A minibinder against a DUF6634 family protein

An exposed β-strand offers a binder backbone hydrogen bonds, but the side chains around it must be accommodated too. On this target, a DUF6634 family protein from Phyllobacteriaceae, the strand lay among hydrophobic patches and charges of both signs. The problem was to cover the former and complement the latter while keeping the backbones paired. All structures and outcomes here were predicted, not measured.

Target sequence: GSLPEELAGVEPPILDRWAPAFGNNVFLVGLSTGHPKLIGENRLISTSELMLVSEDQTWARTLSRWYRLGREVSRTELDG

Starting binder: SFRAAVEAVIDEIREEGKGKSADEIKKLVEDVGKKRGLDILVEIEEEGDDESKKKKIPVSISIELKDDMSDEIALIYTRRLHIAVMQILAENQQ

A model of the two together, with the target as the first chain:
Amino acid sequence: GSLPEELAGVEPPILDRWAPAFGNNVFLVGLSTGHPKLIGENRLISTSELMLVSEDQTWARTLSRWYRLGREVSRTELDG
Amino acid sequence: SFRAAVEAVIDEIREEGKGKSADEIKKLVEDVGKKRGLDILVEIEEEGDDESKKKKIPVSISIELKDDMSDEIALIYTRRLHIAVMQILAENQQ
């Protein structure tokens, strides 16, 4: 689907090398650039609960904010 | 090592975090992380301390990567820290 209208005029952080993570809820882990509070380039973060992912996996919404998604990390790299 | 440091943070916050508020947990995790050589930042968006706001606590965690650290190991242990923090917060809300 198309990008939500909330993204118009907003520059969300980029989450690269991301993967879903599963606890009591679902969240993302990845390398963040441009996060307004977790400042840094390619900064390792976990997000708040994942609410929505675009069908083509280019955008995600967490409880807190939108993210532009970069490369997904393969599942074998997260087996641990 | 990064792995050992994150595991130590998890163990300590599970002991010291019982009964603490979300803001107290944020400070605890960041302080214990700093003691263990980790630059951890916890973001919690509580819009108030009103009891009617028993909604999910949005938590985002950041750990500063060193240049030569494996992405896989870093992501695995960041996930584990996040899960531990969420478990403590959930247990404290009961």

The 94-residue binder paired its second strand with the target's L44, S46 and S48. Its first strand ran past the target's K37 and L38, and its third helix covered the target's F27, V29 and L78. Each round changed the best design so far, called the baseline.

Given I63L in the first round, the model expected improved binding. Isoleucine at this second-strand position had only grazed the target, whereas leucine rested against the target's L44 and shared a backbone hydrogen bond with it. Moving the side-chain branch away from the backbone may have eased the pairing. This variant became the baseline.

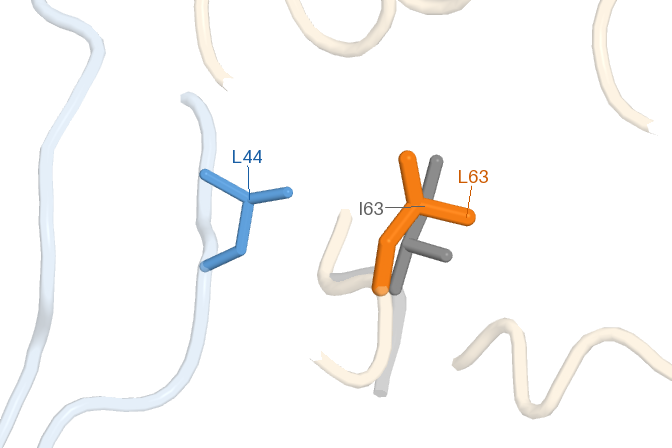
I63L beside the target's L44, with the old side chain gray, the new one orange and target residues blue. Here and below, any dashes link polar atoms that lie close in one sampled model; the discussion ignores those that don't recur across predictions.

L41M, E45D and K56E together were likely a setback. Methionine extended the first strand's reach to the target's R43, but the shorter loop aspartate lost a salt bridge to the target's R65. Loop residue 56 traded its salt bridge with the target's E49 for a like-charge encounter, despite a new hydrogen bond to the target's N25. The broken charge pairs were plausible causes.

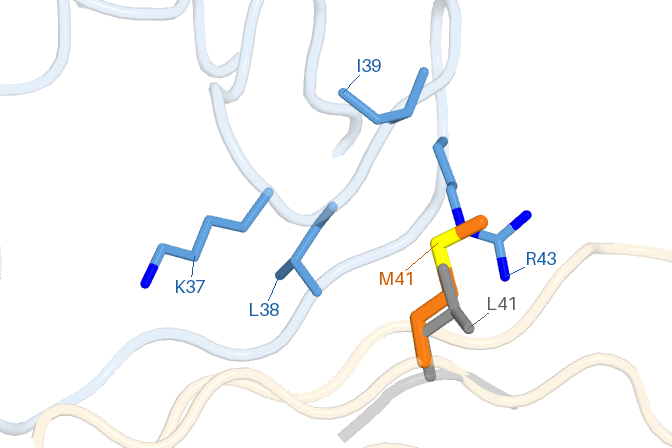
L41M with the target's K37, L38 and R43.

The variant carrying D39Y, L41G and E64Y showed far poorer predicted binding. No reliable pose emerged, so its contacts could not be read. Two loop acids near the target's R43 were gone, as was the leucine touching the target's L38. Glycine may also have loosened the first strand.

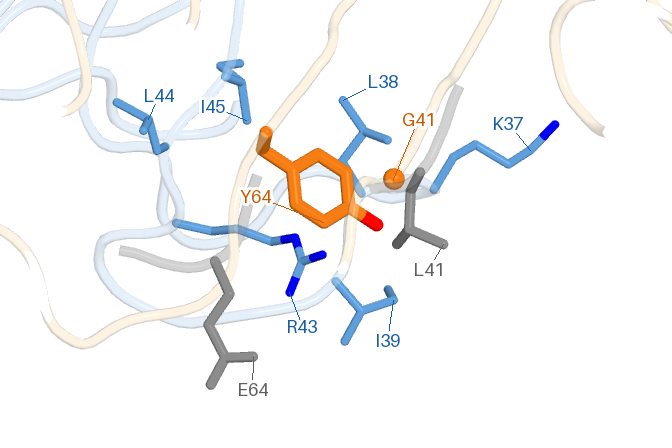
L41G and E64Y, laid onto the earlier pose, near the target's L38, R43 and L44.

With S60R engineered into the second strand, the target was predicted to find the binder a looser partner. Serine had made little contact. Arginine reached the target's T47 and hydrogen-bonded to its S64, but brought positive charge near the target's K37 and R65, while the binder's E45 lost its bridge to R65. Repulsion probably outweighed the new contacts.

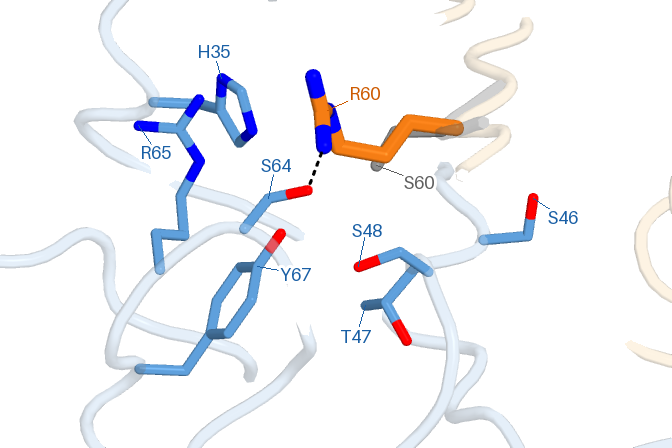
S60R among the target's T47, S64 and R65.

Given D71E in the third helix, the model expected essentially unaltered binding. Both acids formed a salt bridge with the target's R17. The longer glutamate also leaned on that arginine and the target's L31, to no evident benefit.

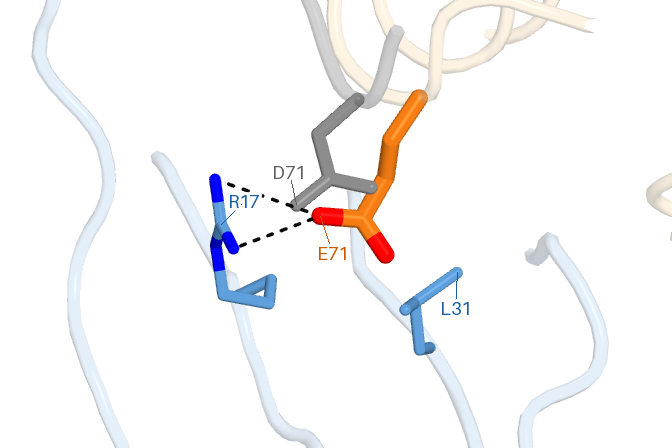
D71E with the target's R17 and L31.

D39Y, E43G and E45V together were likely a severe setback. Tyrosine, like the aspartate before it, hardly engaged the target's R43. Glycine and valine made no lasting contacts, giving up salt bridges to the target's K37 and R65. Stripping so much negative charge from beside a basic patch probably hurt, as might another strand glycine.

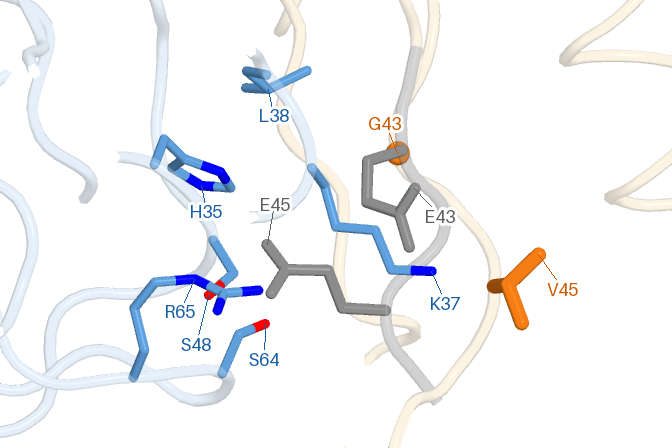
E43G and E45V near the target's K37, S64 and R65.

The I61L, E72R and H82N variant showed poorer predicted binding. Leucine kept the strand pairing with the target's S46 but lost an additional hydrogen bond to it. In the third helix, arginine removed a like-charge approach to the target's E77, and asparagine preserved histidine's contacts with the target's F27 and S46. The binder's S62 also lost its bond to the target's L44 backbone, suggesting a poorer fit along the strand.

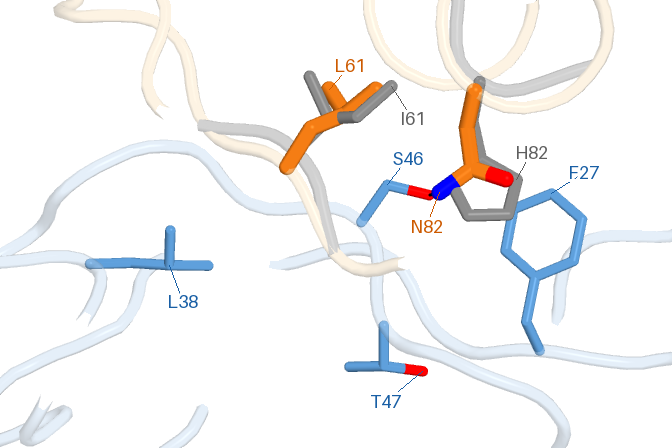
I61L and H82N with the target's F27, S46 and T47.

With D39F introduced, the target was expected to find the binder an unchanged partner. Neither side chain did more than brush the target's R43. Since this loop tolerated an aromatic ring, the earlier losses involving D39Y probably owed more to the accompanying changes.

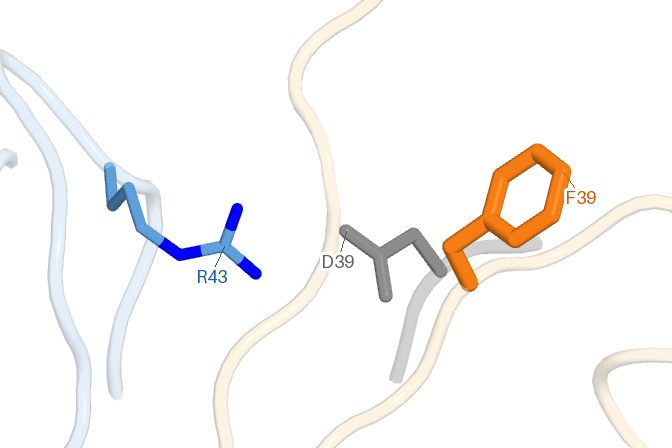
D39F near the target's R43.

Given R79L in the third helix, the model expected diminished binding. Arginine had touched the target's A21 and formed a salt bridge with its D79. Leucine kept A21 and reached the target's F27, but the bridge disappeared, as did a hydrogen bond from the binder's I61 to the target's S46. Either the lost charge or an awkward fit could have been responsible.

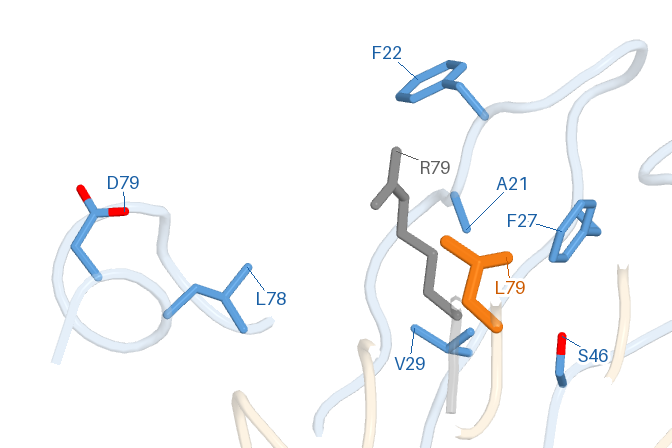
R79L with the target's A21, F27 and D79.

L41M alone was likely a wash. Methionine retained the contact with the target's L38 and added its I39 and R43 without predicted gain. This pointed to E45D or K56E as the source of the second round's loss.

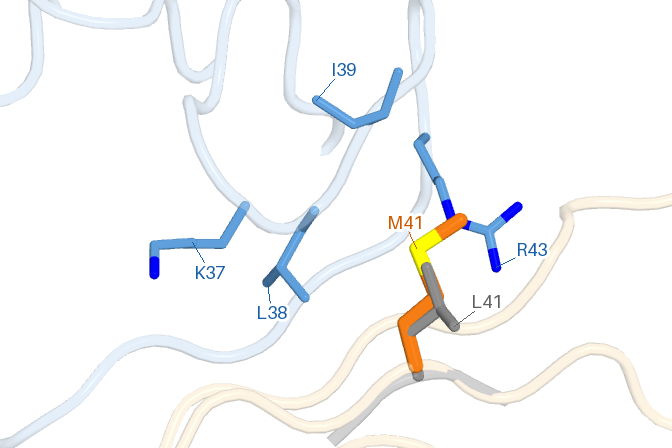
L41M against the target's L38, I39 and R43.

The R79Y variant showed far poorer predicted binding. Tyrosine gave up the salt bridge, lay against the target's A21, F22 and F27, and hydrogen-bonded to the F22 backbone. However, the binder's A74 and I83 lost touch with the target's L44 and G23, and that same bond from the binder's I61 disappeared. The rigid ring may have propped the helix away from its seat.

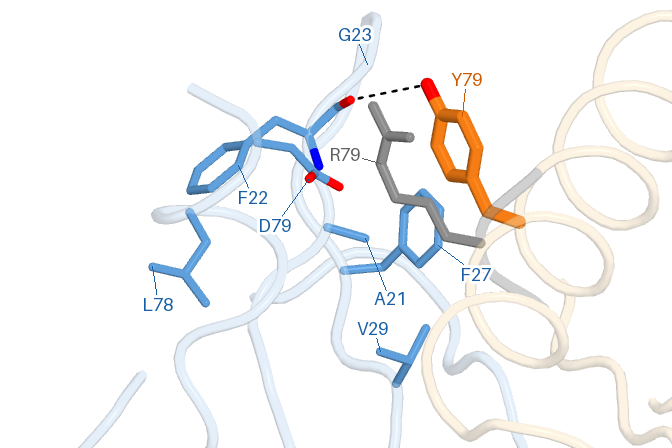
R79Y among the target's A21, F22 and F27.

With E47L built in, the target was predicted to hold the binder about as tightly as before. This loop glutamate had only skimmed the target's L63 and S64, and leucine found no stable contact. The position appeared peripheral.

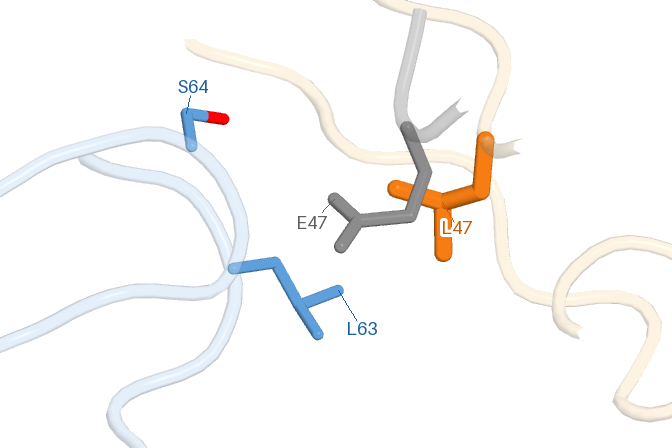
E47L near the target's L63 and S64.

Given P58A, S62D and L75I, the model expected little difference in binding. Alanine kept the loop's contact with the target's L63. Aspartate formed a salt bridge with the target's R43 but lost serine's bond to the target's L44 backbone. Isoleucine stayed on the target's V29, exchanging its G30 and L44 for L78. The binder's E45 and K56 lost their salt bridges, so gains and losses may have cancelled.

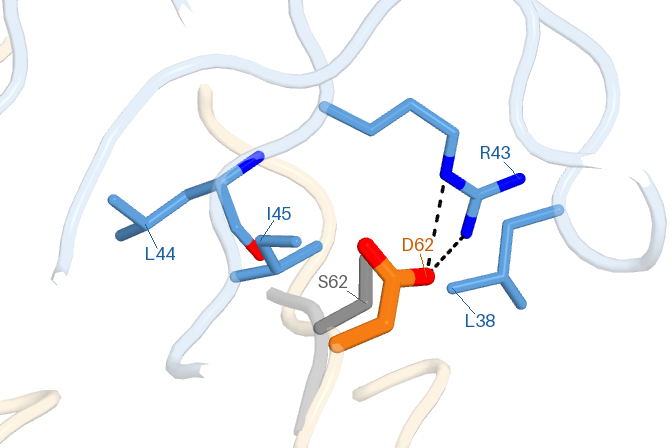
S62D with the target's L38, R43 and L44.

R79A was likely an improvement. Alanine surrendered the salt bridge to the target's D79 and the contact with its A21, touching only its F27. The bridge was therefore dispensable, and size better explained the series: a methyl group probably let the helix settle, flexible arginine was tolerable, and leucine and tyrosine crowded the site. R79A joined I63L in the baseline.

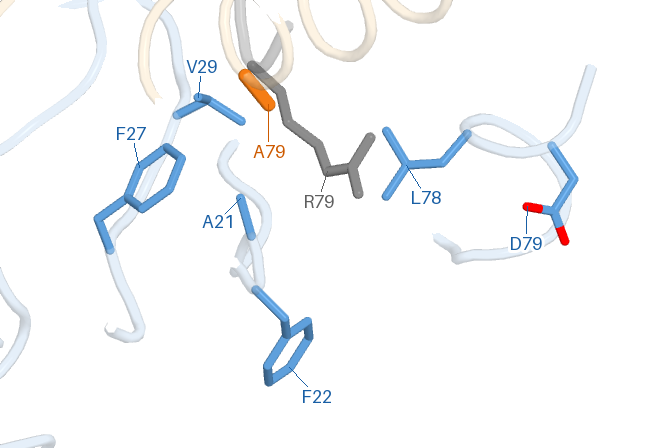
R79A with the target's A21, F27 and D79.

The S60E, L63I and I76R variant showed better predicted binding. Glutamate hydrogen-bonded to the target's H35 and Y67 and formed a salt bridge with its R65, complementing the region where arginine had fared poorly. The restored isoleucine kept the backbone bond to the target's L44, so leucine was not essential for that pairing. In the third helix, R76 replaced a nonpolar contact with the target's L78 by a hydrogen bond to its backbone. No change could be credited separately, and all three entered the baseline.

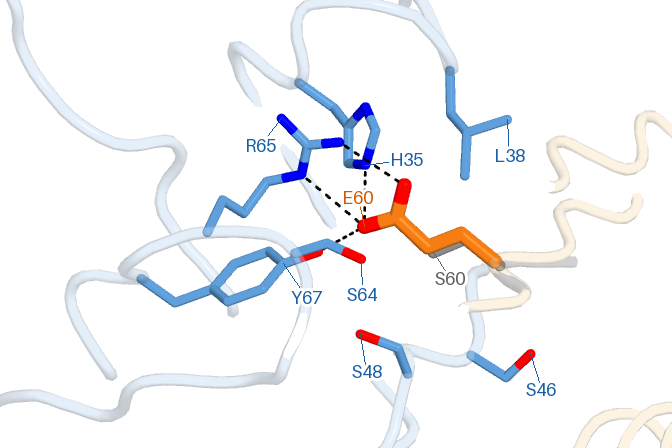
S60E among the target's H35, R65 and Y67.

With E72P placed in the third helix, the target was expected to find the binder a looser partner. Glutamate had lain along the target's E77, L78 and G80 and hydrogen-bonded to the G80 backbone. Proline held none of these contacts, and the pose shifted, separating the binder's L41 from the target's L38. Lacking a backbone NH, proline may also have disturbed the helix.

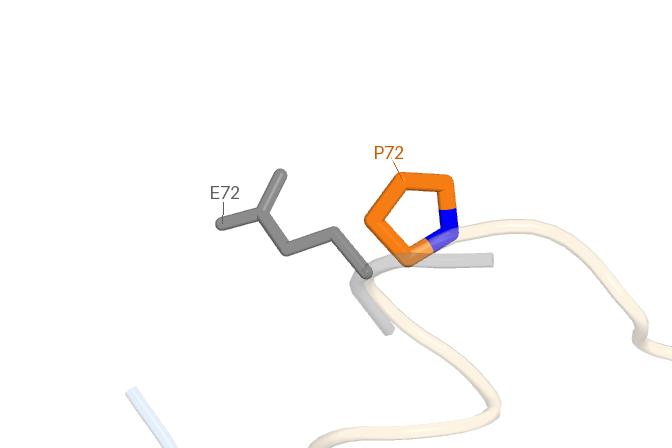
E72P, with the old binder laid onto the new pose and no target residue close enough to draw.

Given E7L, P58L and E72P, the model expected roughly unaltered binding. Position 7, in the first helix, stayed clear of the target. Leucine 58 kept contact with the target's L63 and added its S48, while proline this time touched the target's E77. The larger loop residue may have offset proline's cost, but it was never tested alone.

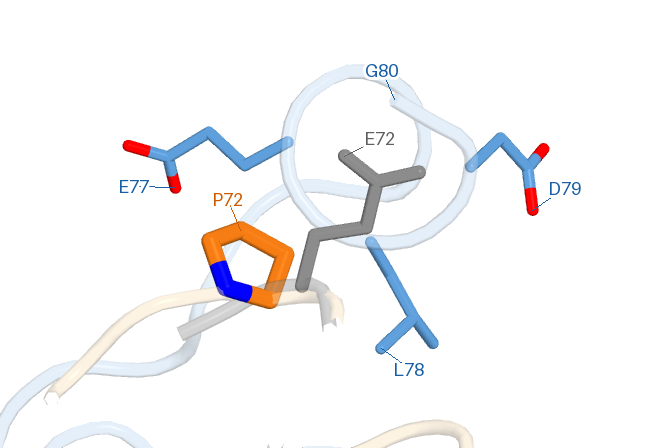
E72P near the target's E77, L78 and G80.

E43R, K56P and D71S together were likely a wash. Arginine lay against the target's K37 and L38, although near the like charge of its R65. Proline and serine gave up salt bridges to the target's E49 and R17, with serine also relieving a like-charge approach to its E77. Those bridges appeared expendable in this combination.

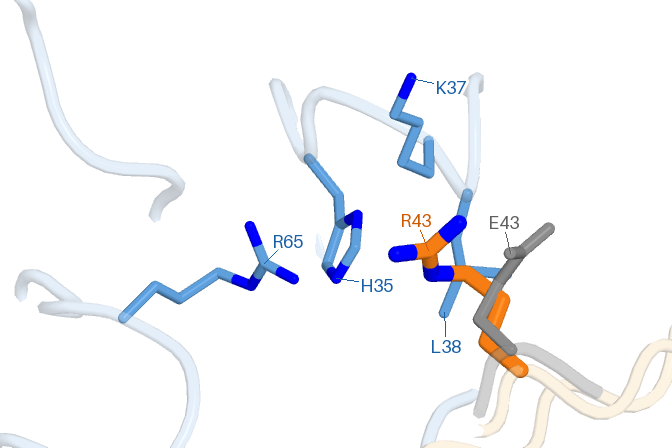
E43R with the target's K37, L38 and R65.

The best design came from the fifteenth round. It differed from the start by S60E, I76R and R79A, and was predicted to bind far better, with a confidently modelled interface.

Final binder: SFRAAVEAVIDEIREEGKGKSADEIKKLVEDVGKKRGLDILVEIEEEGDDESKKKKIPVEISIELKDDMSDEIALRYTARLHIAVMQILAENQQ

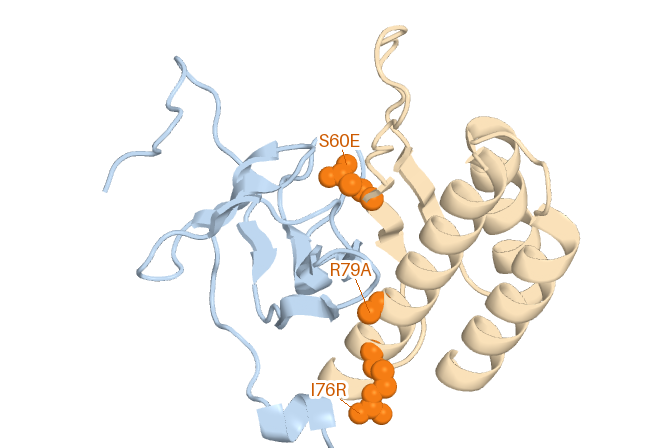
The final complex, with the target pale blue, the binder pale orange and the changed side chains as orange spheres.

The predictions favored a binder whose V59, I61 and I63 paired through their backbones with the target's S48, S46 and L44, supported by a hydrogen-bonding serine at 62. Along the binder's third helix, they favored a small residue at 79 facing the target's F27, an aliphatic one at 75 over its V29 and L78, and a polar one at 82 beside its S46. The binder's E72 and R76 supplied hydrogen bonds to the target's backbone. An acid at binder position 60 suited the target's H35, R65 and Y67, although that gain came within a group of changes.

The predictions disfavored leucine or tyrosine at binder position 79, positive charge at 60, and proline on its own at 72. Combinations that put glycine in the first strand while removing nearby acids fared especially poorly. Binder positions 39, 47 and 71 tolerated the single changes tried. Throughout, extra contacts mattered less to predicted binding than side chains whose size and charge suited their surroundings.